# Reading a minibinder's interface with thioredoxin

The starting design is an 86-residue minibinder that rests its second and third helices, and the loop between them, against bacterial thioredoxin.

Target sequence: MATLAQLLAGDQPVLVDFSAEWCGPCQMLAPVLKEIAREFSGRLTVITIDVDNPKNQTFAASQGVRSVPTLVLFHRGTPVWRATGYRPAAQLSRELRQQLSAIEHVAQE

Starting design: DEEKLKEEIIKAGKEFRDYIRKRFGGNKEAERFENLVLFALYFDPKEMLEILEKARKKVRKRIGDDEVFEEYYKRFKELLERLASQ

The two are predicted to dock like this:
Amino acid sequence: MATLAQLLAGDQPVLVDFSAEWCGPCQMLAPVLKEIAREFSGRLTVITIDVDNPKNQTFAASQGVRSVPTLVLFHRGTPVWRATGYRPAAQLSRELRQQLSAIEHVAQE
Amino acid sequence: DEEKLKEEIIKAGKEFRDYIRKRFGGNKEAERFENLVLFALYFDPKEMLEILEKARKKVRKRIGDDEVFEEYYKRFKELLERLASQ
């Protein structure tokens, strides 16, 4: 199982979901992210990290995460897109298709 | 004393980043490497040492050998090794 550090260092885009167990909108987003992971299999990795876990706190802060849920799309360690708050699967899918198309146009492998 | 070591790592990382941007700006492997240098303190130092060494090899394939890059890398690696031994 790849760690967050390994995913961020890799070539495949990573959608990081900064989340918390107490967060209602985060709970609503979870099934959306499962649909996204299924739809973009092989093109995108989706990972949820708990901002209340001490191991994630400094990284989340370094990325400017001030509220949950926050989604950040990384490619080769560079944050290339972010959004806060709940959004339905159709909207998120459309947003990610735009970002992934741009990345895949210039990316190799 | 761990805090002082972390401060040294942050400083070395920023200097390394600044060199990379000045010398190799626009190169995507160099930019990925730069990001990993800046991430180093947010993850396990032993893991980051392995990740950085792999990324360094990819950078060398694109830009060849650069003595100044290797000097910065050696310094940064030594600092992370000290942190990993704590």
């Amino acid at each position: 199982m790849a760690t967050l550090a390994q995913l961020l260092a890799g070539d495949q885009p990573v959608l990081v979901d900064f989340s918390a167990e107490w967060c209602g909108p985060c709970q609503m987003l979870a099934p959306v992210l499962k649909e996204i992971a299924r739809e973009f299999s092989g093109r995108l990795t989706v990972i949820t990290i708990d901002v209340d876990n001490p191991k994630n706190q400094t990284f989340a802060a370094s990325q400017g995460v001030r509220s949950v849920p926050t989604l950040v799309l990384f490619h080769r360690g560079t944050p290339v897109w972010r959004a806060t708050g709940y959004r339905p699967a159709a909207q998120l899918s459309r947003e990610l298709r735009q970002q992934l198309s741009a990345i895949e146009h210039v990316a190799q492998e | 004393d761990e805090e002082k070591l972390k401060e040294e790592i942050i400083k070395a990382g920023k200097e390394f980043r600044d060199y990379i941007r000045k010398r190799f700006g626009g190169n995507k492997e160099a930019e990925r490497f730069e990001n990993l240098v800046l991430f180093a303190l947010y993850f396990d130092p032993k893991e980051m040492l392995e990740i950085l060494e792999k990324a360094r090899k990819k950078v060398r394939k694109r830009i060849g050998d650069d003595e100044v890059f290797e000097e910065y890398y050696k310094r940064f690696k030594e600092l992370l090794e000290r942190l990993a031994s704590q």

Binder Leu36, Phe39, Phe43 and Ile51 cover a largely nonpolar patch around target Leu4, Ala5, Leu8, Ala9 and Phe59. Along the rim, binder Glu29 and Arg32 form salt bridges with target Arg76 and Asp11, respectively. Binder Asn35 hydrogen-bonds to the target's Arg76 backbone and Thr78, and binder Glu47 to target Thr3.

All structures and binding changes here are computed predictions, not measurements. Each design makes replacements in the parent, the best binder so far.

## The polar rim and the middle of helix 2

Q: What happens with Lys28→Ser, Leu36→His and Glu47→Asp?

A: The design ranks far worse, and the start remains the parent. No reliable binding arrangement emerges, so only the old contacts offer clues. Histidine brings polarity where leucine meets target Ala9, and the shorter aspartate may fail to reach target Thr3.

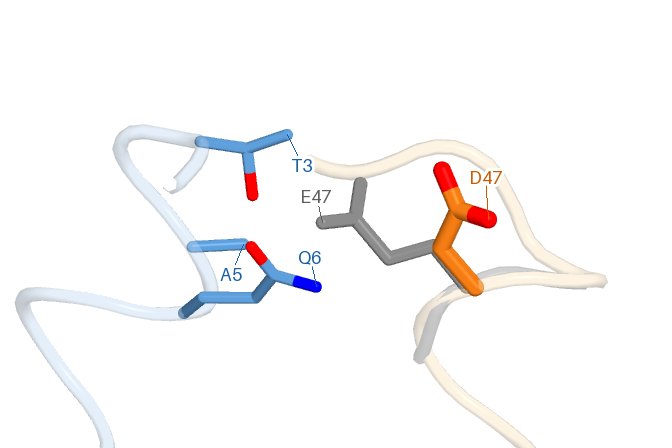
Glu47→Asp is overlaid on the parent's pose near target Thr3, Ala5 and Gln6, with the old side chain gray, the new one orange and target residues blue. Each close-up shows one of several predicted models, with close polar atoms joined by dashes; the discussion ignores those that don't recur across predictions.

Q: How do Ile10→Thr and Lys28→Ser fare?

A: They bring a predicted gain and are carried forward. Binder Lys28 only grazes target Arg76 and Val106, whereas Ser28 makes a hydrogen bond with that arginine involving the backbone. Removing a positive charge beside it may also help. Binder Arg32 loses its bond to target Gly10. Position 10, in helix 1, has no lasting target contact before or after, though its contribution cannot be excluded.

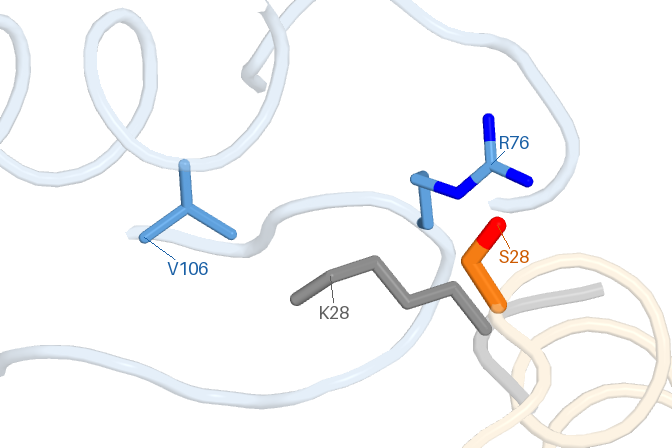
Lys28→Ser is shown with target Arg76 and Val106.

Q: What follows from Asn35→Lys, Phe39→Met and Ile51→Met?

A: A large predicted loss follows, so the parent stays. The binder shifts, with Lys35 trading asparagine's hydrogen bonds for the target's Ala9 backbone and a salt bridge to Asp11, close to the like-charged Arg76. Binder Met39 leaves target Phe59, and Met51 leaves target Gln6. Although binder Tyr42 finds new contacts, Ser28 and Glu29 lose their bonds to target Arg76. The new interactions apparently cannot make up for the old.

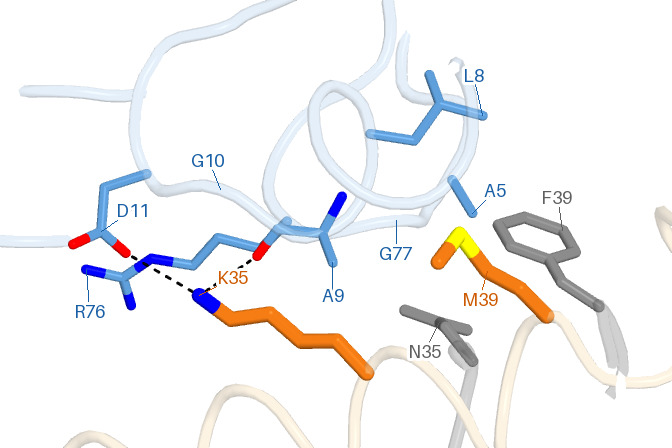
Phe39→Met and Asn35→Lys appear with target Leu8, Ala9, Asp11 and Arg76.

Q: What do Arg32→Leu, Asn35→Pro and Phe43→Arg do?

A: They are predicted to impair binding severely and are dropped. The binder cannot be placed with confidence. Leucine cannot form the salt bridge to target Asp11, proline may distort helix 2, and arginine puts a charge where phenylalanine nestles among target Leu4, Ala5, Leu8 and Phe59.

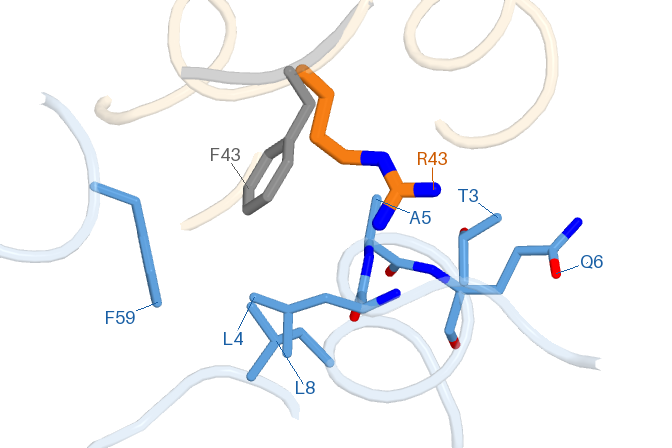
Phe43→Arg is overlaid on the parent's pose near target Leu4, Ala5, Leu8 and Phe59.

## Helix 3 and the nonpolar patch

Q: Where does a design with Glu47→Arg and Lys58→Asn rank?

A: It ranks far worse than the parent, which stands. Its placement is uncertain. Binder Lys58 only brushes target Asp11, while Glu47 hydrogen-bonds to target Thr3, so swapping that acceptor for a long, positive donor is the likelier cause.

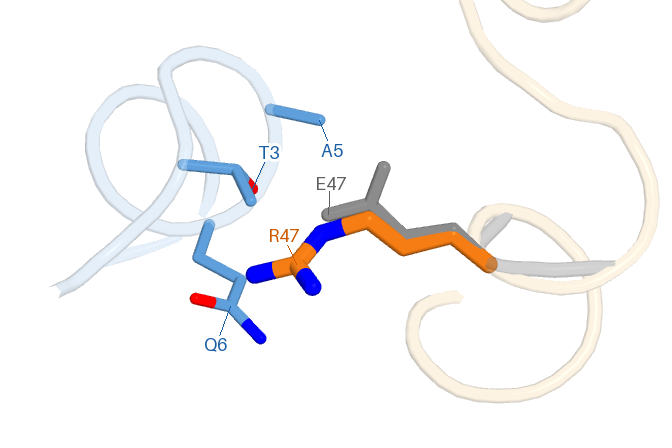
Glu47→Arg is overlaid on the parent's pose beside target Thr3, Ala5 and Gln6.

Q: What is the effect of Leu36→Ile, Lys46→Glu and Ala55→Leu?

A: The set is predicted to improve binding and gives the new parent. Binder Ile36 keeps target Ala9 and also reaches Leu8. Binder Leu55 makes glancing contact with target Ala9, where alanine had no steady contact. Fuller coverage of this nonpolar surface plausibly helps. Position 46 stays off the interface, and binder Glu29 no longer sits near the like charge of target Asp11.

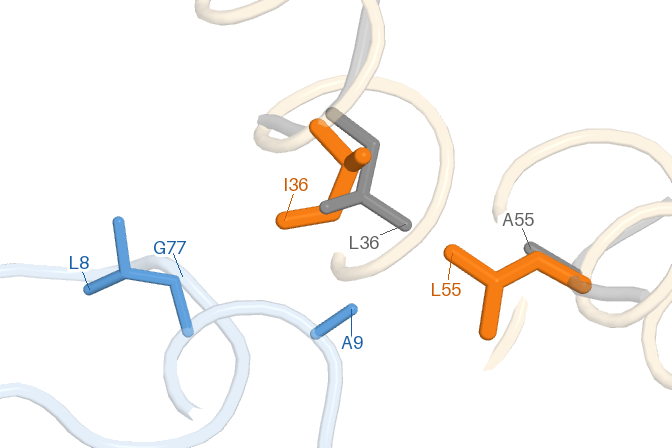
Leu36→Ile and Ala55→Leu are shown with target Leu8, Ala9 and Gly77.

Q: How does the interface respond to Phe39→Leu and Tyr42→His?

A: This design ranks better, and both replacements are kept. Like tyrosine, binder His42 lies against target Thr58, Phe59 and Ser62, but it adds hydrogen bonds to the threonine and serine. Binder Leu39 retains target Phe59 while giving up Leu8 and Gly77. Binder Asn35 also loses target Thr78, and Ile36 loses target Leu8. The new polar bonds may outweigh these losses, though neither replacement is tested alone.

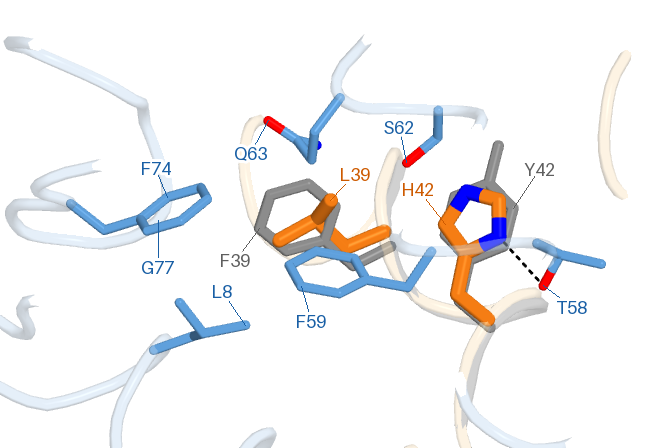
Tyr42→His and Phe39→Leu appear with target Leu8, Thr58, Phe59, Ser62 and Gly77.

Q: What comes of Asn35→Asp, Glu47→Arg and Met48→Glu?

A: The predicted loss is large, and nothing is kept. There is no dependable pose to inspect. Aspartate lacks the amide that can donate a hydrogen bond to the backbone of target Arg76, and arginine may disrupt the bond to target Thr3. Binder Glu48 adds charge where methionine skims target Ala5.

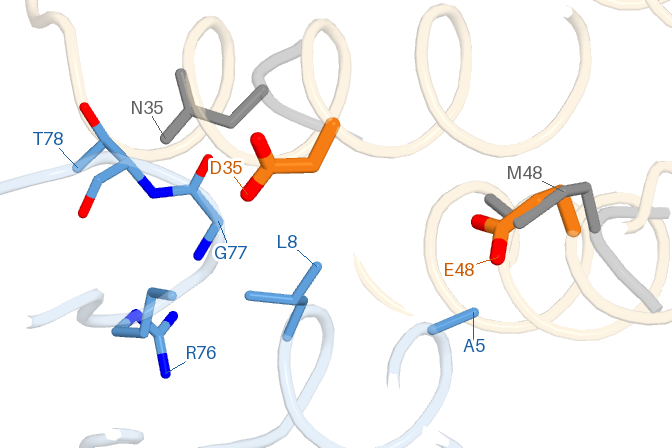
Asn35→Asp and Met48→Glu are overlaid on the parent's pose near target Ala5, Arg76 and Gly77.

## Helix 2 and the adjoining loop

Q: How do Arg32→Ser and Asn35→Val compare with the parent?

A: They rank far worse and are set aside. In the parent, binder Arg32 pairs with target Asp11 and bonds to the backbone of Ala9 and, once again, Gly10. Serine is probably too short to substitute, and valine's side chain cannot hydrogen-bond to target Arg76. These are inferences, since the new complex is not reliably modelled.

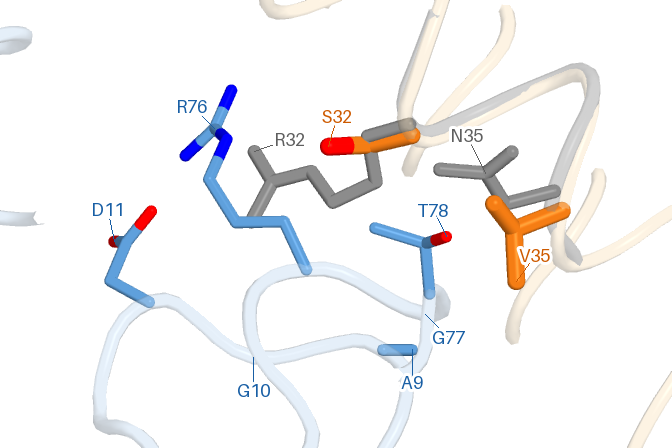
Arg32→Ser and Asn35→Val are overlaid on the parent's pose near target Ala9, Gly10, Asp11 and Arg76.

Q: What about Leu39→Asn, Phe43→Arg and Met48→His?

A: Binding is predicted to be greatly impaired, so the parent remains. No convincing pose is found. Binder Leu39 and Phe43 both cover target Phe59, and Met48 lightly meets target Ala5. Polar or charged groups here would presumably have to shed water with little compensation.

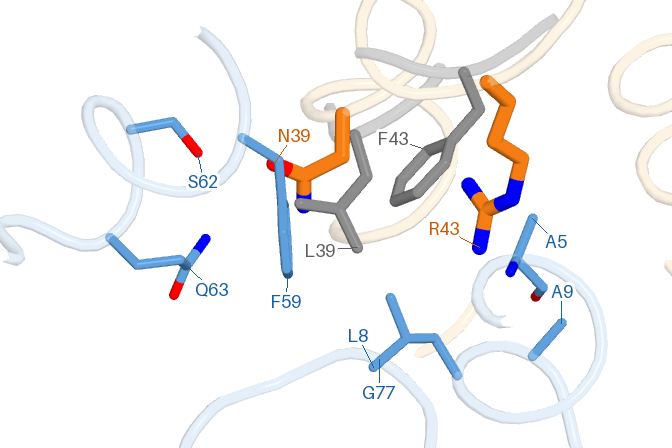
Phe43→Arg and Leu39→Asn are overlaid on the parent's pose near target Ala5, Leu8 and Phe59.

Q: What results from Glu29→Ser, Asn35→Ser and Phe43→Met?

A: The result is a large predicted loss, leaving the parent in place. Binder Ser29 forfeits the salt bridge to target Arg76, and Ser35 bonds to target Thr78 instead of that arginine's backbone. Binder Ser28 lets go of it too. Met43 keeps target Leu4, Ala5 and Leu8 but misses Phe59, while binder His42 loses both target Phe59 and its bond to Thr58. The grip seems to loosen at both ends of helix 2.

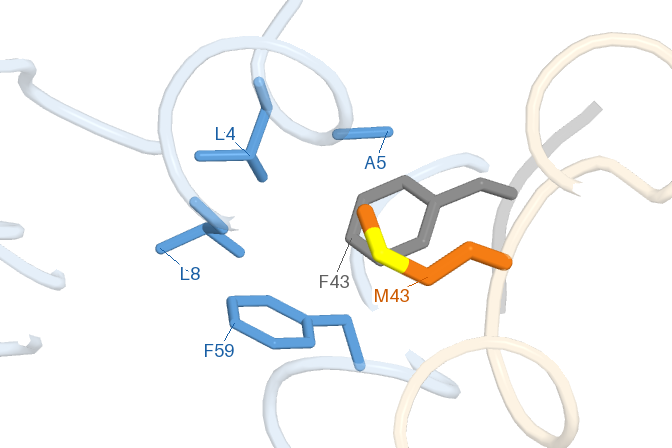
Phe43→Met is shown with target Leu4, Ala5, Leu8 and Phe59.

## Around target Asp11, Thr3 and Phe59

Q: How does a design with Arg32→Met and Ile51→Arg do?

A: It ranks far worse and is discarded. Its position on the target is unresolved. Methionine is long but has no charge to offer target Asp11, and arginine probably fits poorly where isoleucine rests against target Ala5 and Gln6.

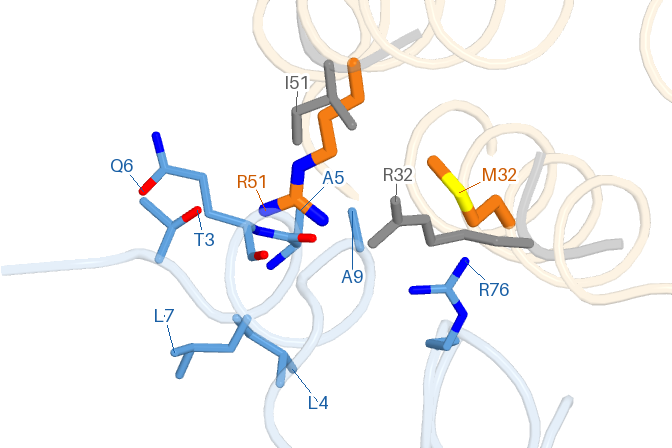
Arg32→Met and Ile51→Arg are overlaid on the parent's pose near target Ala5, Gln6, Ala9 and Arg76.

Q: What changes with Arg32→Ile and Phe43→Leu?

A: The pair is predicted to impair binding sharply and is not kept. Binder Ile32 still touches target Ala9 and Arg76, but without arginine's hydrogen bonds or salt bridge. The smaller Leu43 loses target Leu4 and Leu8, and binder Leu39 slips off target Phe59. Binder Glu31 takes over target Arg76 from Ser28 and Glu29, apparently without making up the difference.

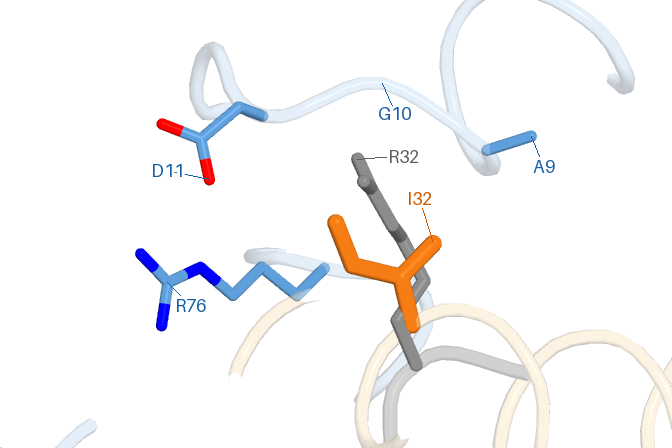
Arg32→Ile appears with target Ala9, Gly10, Asp11 and Arg76.

Q: Where do Ser28→Glu and Arg32→Trp lead?

A: They lead to a large predicted loss, and the parent holds. Binder Glu28 gains a salt bridge to target Arg76, but binder Glu29 loses its own. Trp32 spreads over the target's Ala9 to Asp11 stretch and keeps the Ala9 backbone bond, yet cannot pair with the aspartate's charge. Binder His42 also loses its bonds to target Thr58 and Ser62. Bulk seems a poor substitute for these polar links.

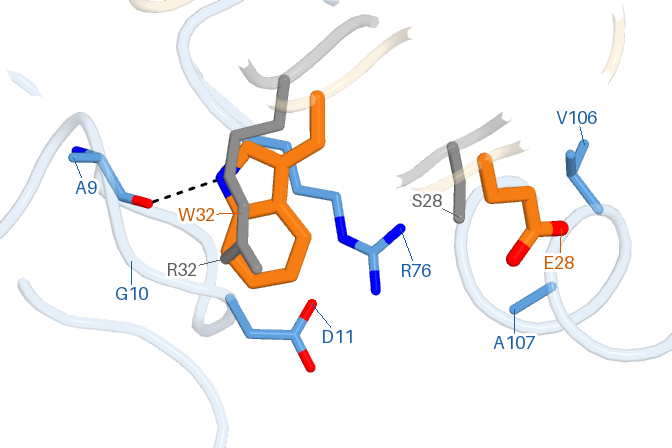
Arg32→Trp and Ser28→Glu are shown with target Ala9, Gly10, Asp11 and Arg76.

Q: How do Leu39→Phe and Glu47→Tyr turn out?

A: The design ranks far worse, so neither is adopted. No trustworthy pose emerges. Earlier parents accommodate Phe39, albeit alongside Tyr42, so suspicion falls mainly on binder Tyr47, whose bulky ring may not reproduce glutamate's bond to target Thr3.

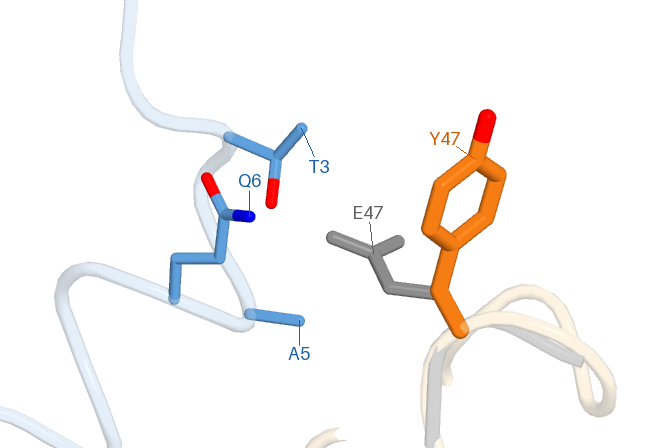
Glu47→Tyr is overlaid on the parent's pose beside target Thr3, Ala5 and Gln6.

Q: What is predicted for Arg32→Val and His42→Phe?

A: A large loss is predicted, and the parent is unchanged. Binder Val32 still meets target Ala9 and Arg76, and Phe42 still meets target Thr58, Phe59 and Ser62, but the polar bonds at both positions vanish. Binder Ser28 and Glu29 also release target Arg76, and Leu39 leaves target Phe59. Nonpolar contact alone appears insufficient along this rim.

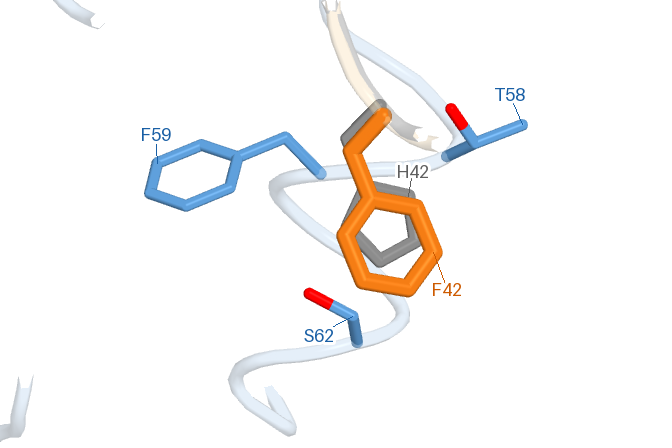
His42→Phe appears with target Thr58, Phe59 and Ser62.

## The whole interface

The best design overall is the parent formed by Phe39→Leu and Tyr42→His, which also carries Ile10→Thr, Lys28→Ser, Leu36→Ile, Lys46→Glu and Ala55→Leu. It ranks far better than the start, and its interface is predicted with confidence.

Final design: DEEKLKEEITKAGKEFRDYIRKRFGGNSEAERFENIVLLALHFDPEEMLEILEKLRKKVRKRIGDDEVFEEYYKRFKELLERLASQ

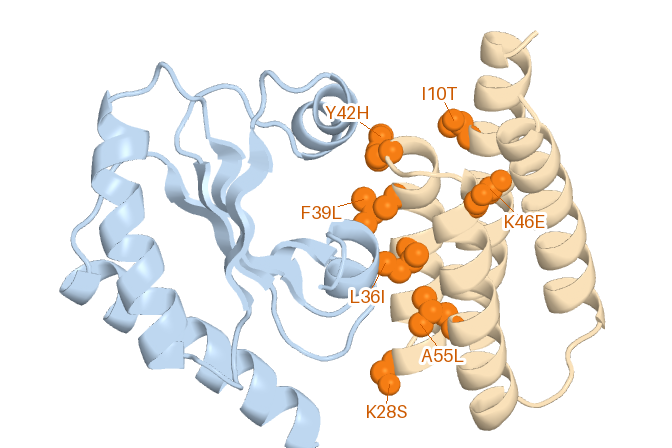
The final complex shows the target in pale blue and the binder in pale orange, with side chains that differ from the start as orange spheres.

The predictions favor a nonpolar center, with binder Ile36 on target Ala9, Leu39 on target Phe59, Ile51 on target Ala5 and Gln6, and the aromatic Phe43 spanning target Leu4, Ala5, Leu8 and Phe59.

Around it they favor matched polar partners. Binder Arg32 supplies reach and positive charge for target Asp11 and the neighboring backbone. The binder's small Ser28, acidic Glu29 and amide-bearing Asn35 hold target Arg76. His42 offers a hydrogen-bonding ring to target Thr58 and Ser62, and Glu47 a long acceptor to target Thr3.

Every design that replaces binder Arg32, Asn35, Phe43, Glu47 or Ile51 ranks far worse, though always with other replacements present. With that caveat, the predictions favor keeping these residues, and avoiding charge in the center, proline within helix 2, and rim replacements that sacrifice hydrogen bonds or salt bridges.